Nanobody recognition of a Caulobacter DUF600 protein

The target is a DUF600 domain-containing protein from Caulobacter.

Target sequence: MADIDSPEGIYRHVGQALADSVAEPWSEIRLNIDVIDGSVGLTGDYTKTAGDVADLDVRKLDHTVSKALRNLHRLTASSAHEPWSKAVFSLKSDGAFDLKYDYAAA

Starting nanobody (VHH), numbered sequentially along the chain: QLQLVESGGGLVQAGGSMRLSCAASRNVSFFWMGWHRQAPGKQRELVAKILGKGINYADSVKGRFTISRDNTKNTVYLQMNSLKVEDTAVYYCAAAELGDGDPYWGQGTQVTVSS

All structures and binding effects here are computed estimates that await experimental confirmation.

Variant 1. The S29T/W32R/G99I variant shows poorer predicted binding than the starting design. Two replacements lie in the binder's CDR1 loop and the third in CDR3. Neither design can be placed reliably on the target, so contacts cannot explain the difference, and the starting sequence is kept.

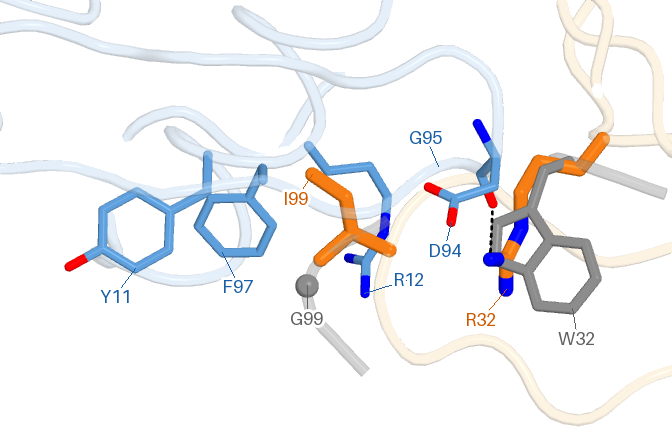
G99I and W32R near target Tyr11, Arg12, Asp94, Gly95 and Phe97, with old side chains in gray, new ones in orange and target residues in blue. Here and below, any dashes link polar atoms that lie close in one sampled model; the text goes by what most predictions agree on, which may be fewer bonds.

Variant 2. Following F30N/K53R/N56T, the binder is predicted to bind much more strongly, and a defined binding mode emerges. In CDR1, Asn30 rests against Gln16 of a target helix. In CDR2, Arg53 lies against target Ala23 and Glu24 and forms a main-chain hydrogen bond with the backbone of Trp26. Binder Thr56 hydrogen-bonds to target Ser93 and the backbone of Asp94. This comparison cannot divide the credit, and all three replacements pass into the best design so far.

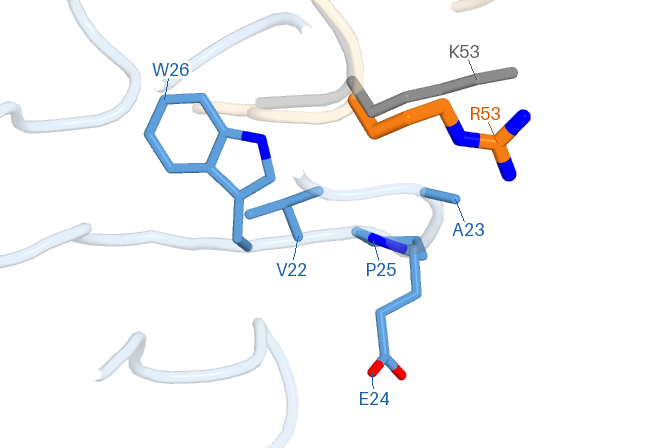
K53R beside target residues Val22 to Trp26.

Variant 3. E97Q, in CDR3, is predicted to be favorable. Binder Glu97 forms a salt bridge with target Arg12, whereas neutral Gln97 simply lies against that residue and binder Asp100 takes up the salt bridge. Arg12 may be better served by this arrangement, which also removes one of several closely spaced negative charges from the loop. Gln97 is carried forward.

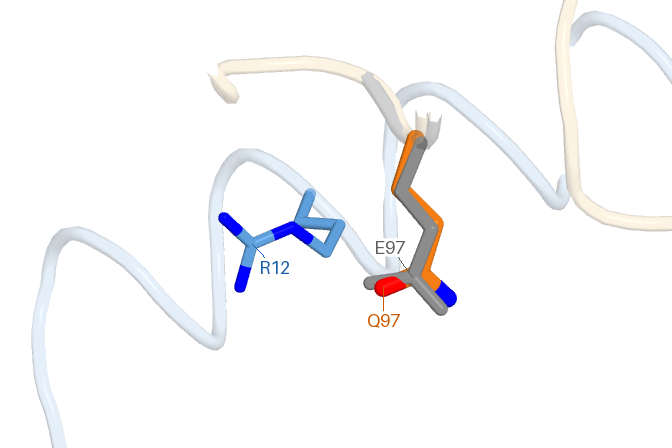
E97Q beside target Arg12.

Variant 4. The K49N/R53F/L98D variant shows much poorer predicted binding than the best design so far and has no reliable binding mode. It removes binder Lys49 and Arg53, which hydrogen-bond to the target backbone at Asp94 and Ala23, respectively. It also puts a charge in place of binder Leu98, which nestles among target Gly15, Gln16, Leu91 and Gly95. Any of these changes could be responsible, and none is kept.

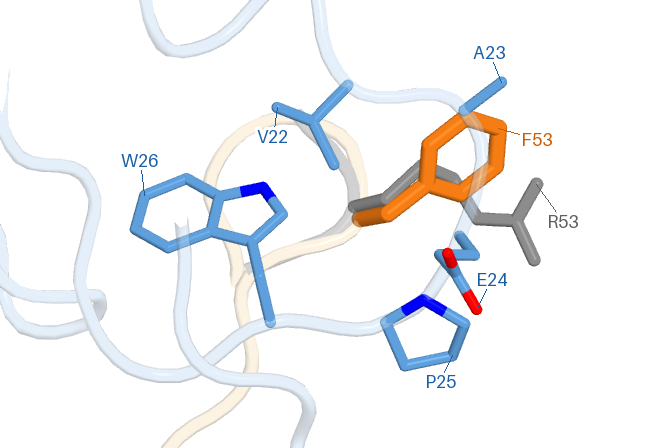
R53F near target Val22 to Trp26, with the variant superimposed on the earlier design's pose.

Variant 5. Following G54L, the binder is expected to bind far more weakly. Gly54 in CDR2 only grazes target Trp26 and Ser93, yet with leucine the placement of the whole binder becomes uncertain. The site may lack room for a side chain, or the loop may need a backbone shape that glycine adopts most easily. Gly54 stays.

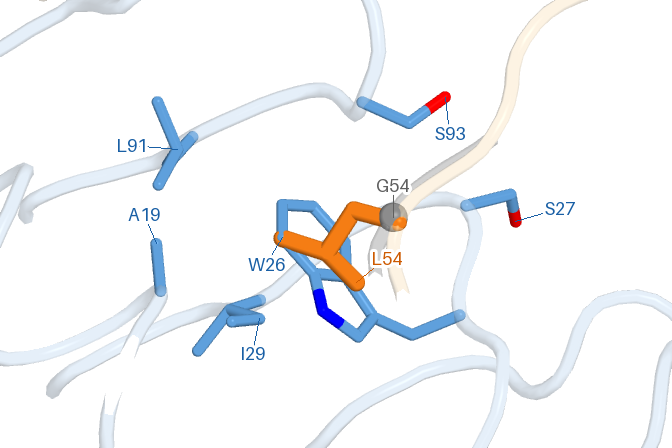
G54L overlaid on the earlier pose, near target Ala19, Trp26, Leu91 and Ser93.

Variant 6. R53G is computed to be strongly unfavorable. Binder Arg53 lies along the target loop from Ala23 to Pro25 and hydrogen-bonds to the backbones of Ala23 and Trp26. Glycine makes only glancing contact with this stretch. Even the main-chain bond to Trp26 disappears, suggesting that the arginine side chain helps hold the backbone in register. Arg53 is retained.

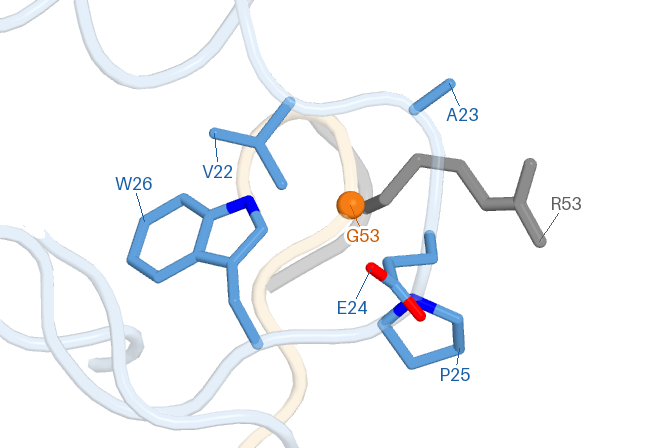
R53G alongside target Val22 to Trp26.

Variant 7. The T56N variant, which restores a starting residue, shows much poorer predicted binding. Binder Asn56 still touches target Asp94 but lacks threonine's hydrogen bonds to Ser93 and the Asp94 backbone. Both side chains are polar, so the geometry of threonine's short, hydroxyl-bearing branch probably matters more than polarity alone. Thr56 stays.

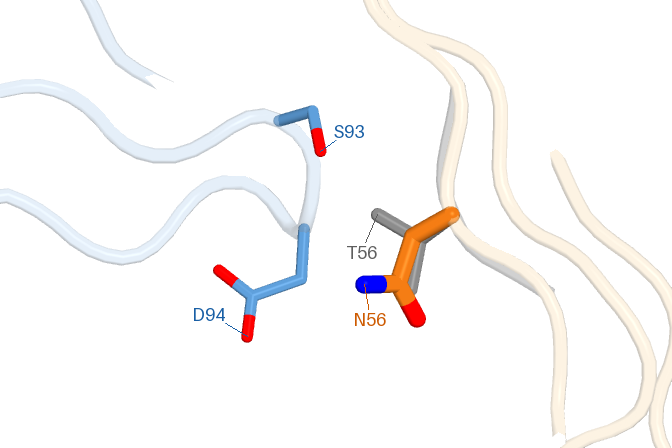
T56N beside target Ser93 and Asp94.

Variant 8. Following G101P, the binder is predicted to bind about as strongly as before. Neither residue at this CDR3 position makes lasting contact with the target. The salt bridge between binder Asp100 and target Arg12 is lost, which suggests that it contributes little or that a stiffer loop offsets its loss. The replacement is not adopted.

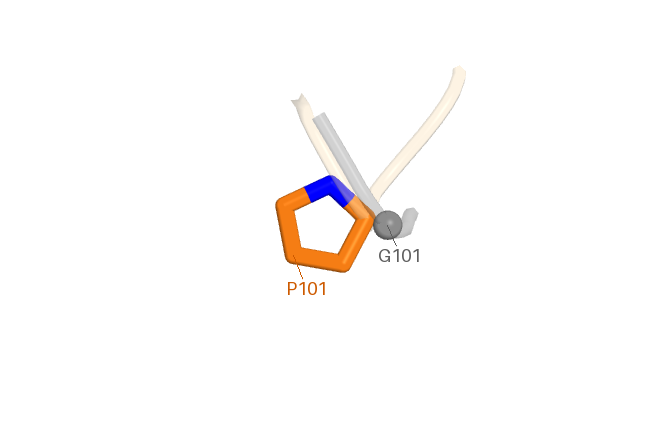
G101P, with no target residue close enough to be drawn.

Variant 9. L51W is strongly unfavorable for predicted binding. Leu51 in CDR2 sits against a hydrophobic patch formed by target Ala19, Trp26 and Leu91, while the tryptophan variant has no dependable placement. The indole ring is plausibly too bulky for the space that leucine fills, and Leu51 is kept.

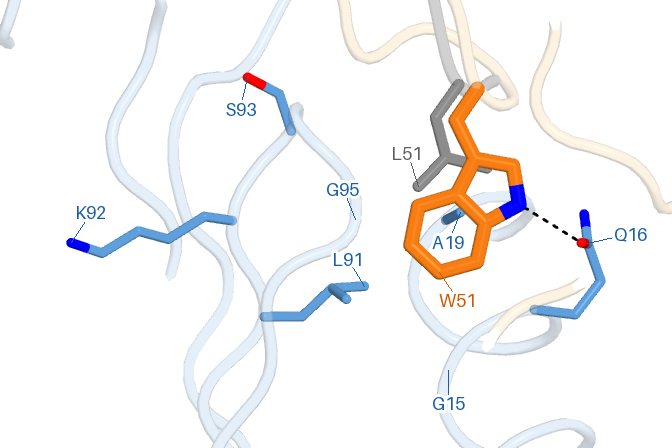
L51W near target Gly15, Gln16, Ala19 and Leu91.

Variant 10. The L51Y variant shows much poorer predicted binding and is set aside. Leucine's fit against the target's hydrophobic patch again gives way to an uncertain complex. Two aromatic residues now behave alike, suggesting that the patch suits a smaller, aliphatic side chain.

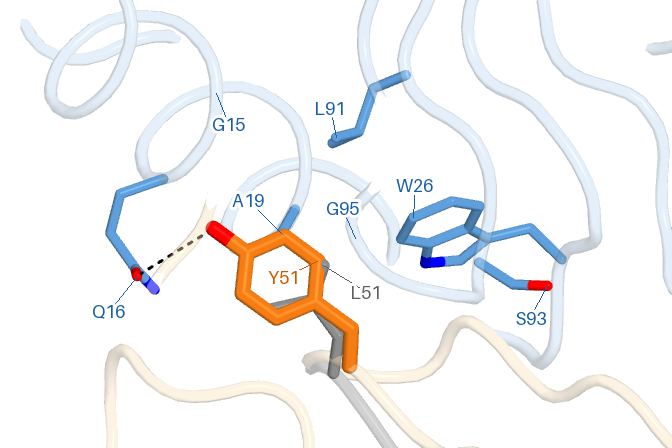
L51Y near target Ala19, Trp26 and Leu91.

Variant 11. Following R53I, the binder is modelled as binding far more weakly, with no clear position on the target. Isoleucine is shorter than arginine, branches close to the backbone and has no side-chain hydrogen-bond donor. The target loop from Ala23 to Pro25 seems to need more than nonpolar bulk, and Arg53 remains.

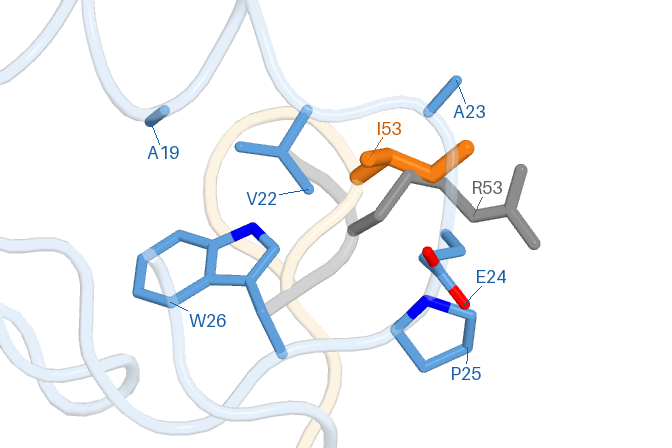
R53I near target Ala19 and Val22 to Trp26.

Variant 12. G54W has a strongly unfavorable predicted effect and is discarded. Glycine's light contact with target Trp26 and Ser93 is exchanged for a poorly defined complex. As with leucine, either crowding or a distorted CDR2 backbone could account for this.

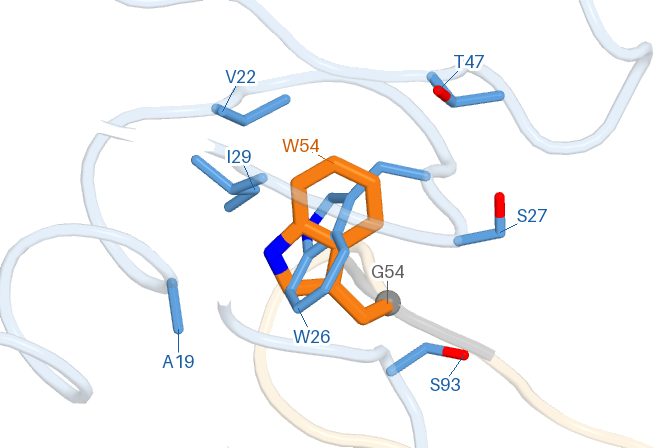
G54W overlaid on the earlier pose, near target Trp26, Ser27, Ile29 and Ser93.

Variant 13. The N30F variant, a return to the starting residue, shows much poorer predicted binding. Binder Phe30 contacts target Gln16 just as asparagine does, but binder Leu98 loses its own contact with Gln16. The large ring may disturb the way CDR1 and CDR3 share this part of the helix. Asn30 is kept.

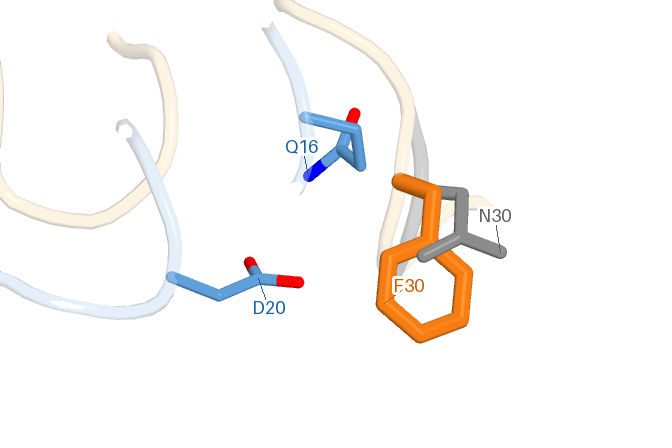
N30F beside target Gln16 and Asp20.

Variant 14. Following L98M, the binder is expected to bind much more weakly. Binder Leu98 spans target Gly15 and Gln16 on the helix and Leu91 and Gly95 nearby, while its backbone hydrogen-bonds to Arg12. With methionine, no trustworthy binding mode is found. Both residues are hydrophobic, so leucine's branched shape is the likely advantage, and it is retained.

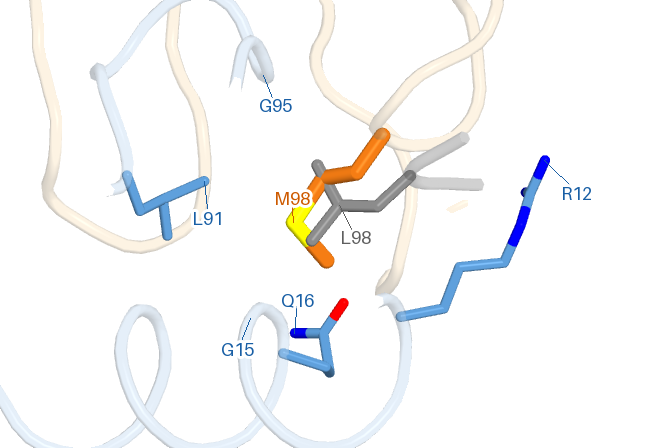
L98M among target Arg12, Gly15, Gln16, Leu91 and Gly95.

Variant 15. G54T is predicted to be strongly unfavorable and is dropped. Even a modest polar side chain, put where glycine skims target Trp26 and Ser93, leaves the complex unresolved. The difficulty therefore appears to extend beyond large hydrophobic groups.

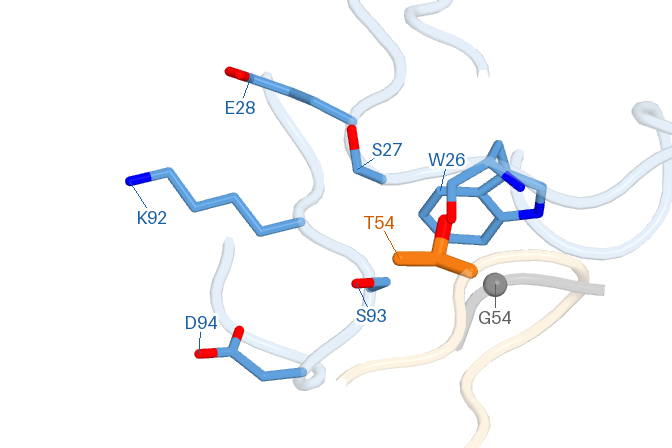
G54T overlaid on the earlier pose, near target Trp26 to Glu28 and Lys92 to Asp94.

Variant 16. The G54Q variant shows far poorer computed binding. Glutamine is flexible and, unlike threonine, unbranched near the backbone, yet the binder again lacks a settled position. This supports a need for glycine itself beside target Trp26 and Ser93, and Gly54 stays.

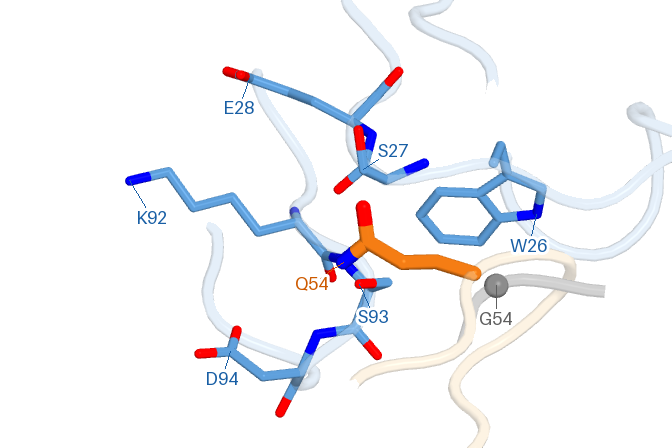
G54Q overlaid on the earlier pose, near target Trp26 to Glu28 and Lys92 to Asp94.

Variant 17. Following N30F/R53K/L98I, the binder is predicted to bind much more weakly. Binder Phe30 still meets target Gln16. Lys53 keeps the positive charge and the contacts with target Ala23 and Glu24, but loses the Pro25 contact and the hydrogen bonds to Ala23 and Trp26. Ile98 retains most of leucine's contacts, trading target Gly95 for Phe97, and binder Thr56 loses its bond to the target Asp94 backbone. Because N30F is costly alone, the effects of the other two replacements cannot be separated. None is kept.

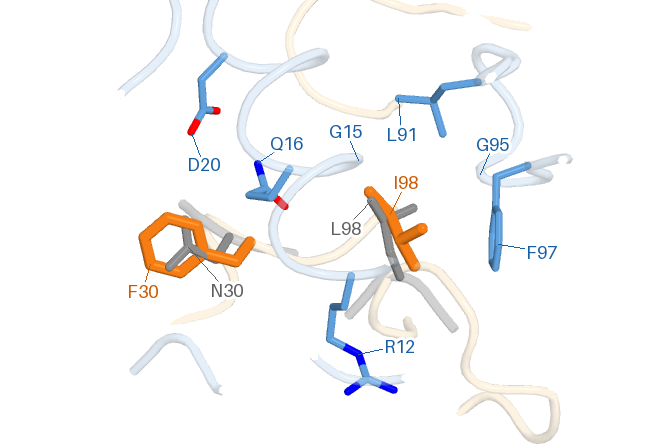
L98I and N30F near target Arg12, Gly15, Gln16, Leu91, Gly95 and Phe97.

Variant 18. K49R, in CDR2, is favorable for predicted binding. Like lysine, Arg49 lies against target Asp94 and hydrogen-bonds to its backbone. The new contact appears elsewhere, as binder Leu98 now also rests against target Arg12. The broader guanidinium group may subtly reseat the binder, although the local contacts do not explain the gain. Arg49 joins the best design so far.

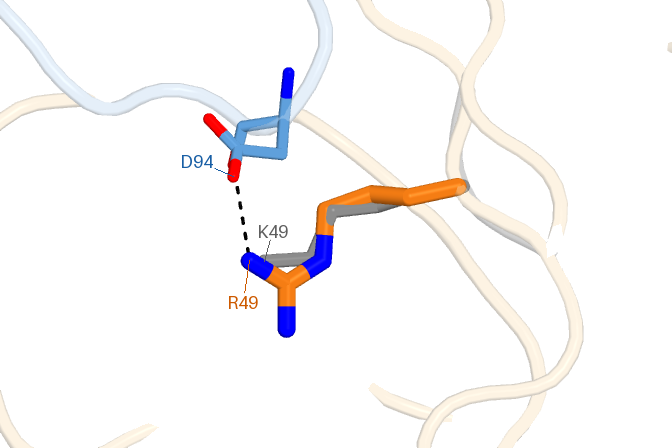
K49R beside target Asp94.

Variant 19. The G54Q variant, now made with Arg49 present, shows much poorer predicted binding. Replacing the glycine next to target Trp26 and Ser93 once more leaves no reliable complex. Arg49 apparently does not relax this constraint, and Gly54 is retained.

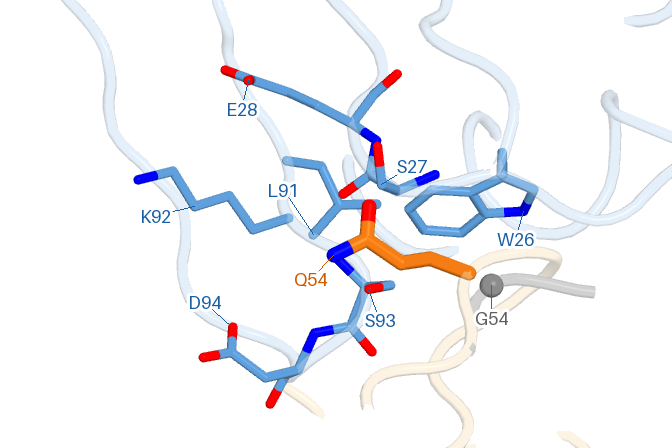
G54Q overlaid on the earlier pose, near target Trp26 to Glu28 and Leu91 to Asp94.

The best design overall is variant 18, which carries F30N/K49R/K53R/N56T/E97Q. It has a confidently modelled interface and is predicted to bind far better than the starting design.

Final sequence: QLQLVESGGGLVQAGGSMRLSCAASRNVSNFWMGWHRQAPGKQRELVARILGRGITYADSVKGRFTISRDNTKNTVYLQMNSLKVEDTAVYYCAAAQLGDGDPYWGQGTQVTVSS

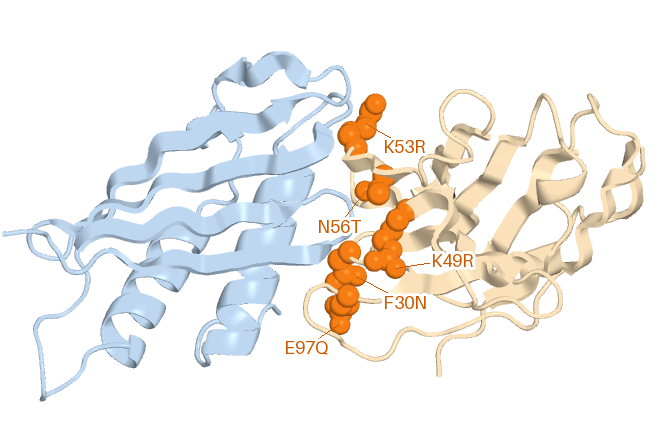
The final complex, with the target in pale blue, the binder in pale orange and side chains that differ from the start as orange spheres.

Against this target, the predictions favor closely fitted aliphatic side chains flanked by polar contacts. Binder Leu51 covers target Ala19, Trp26 and Leu91, while binder Leu98 links the target helix to Leu91 and Gly95. In CDR2, arginine is preferred at 53, along target Ala23 and Glu24, and the backbones of binder Arg53 and Ile55 pair with that of target Trp26. Arginine at 49 and threonine at 56 supply hydrogen bonds to the target loop containing Ser93 and Asp94. On the helix, neutral amides are favored: binder Asn30 against target Gln16, and binder Gln97 against target Arg12, where binder Asp100 adds a salt bridge that may be dispensable.

The predictions also favor keeping glycine at binder position 54, despite its slight contact with the target. They argue against aromatic rings at 51, phenylalanine at 30, glycine or isoleucine at 53, and even the seemingly mild choices of asparagine at 56 and methionine at 98.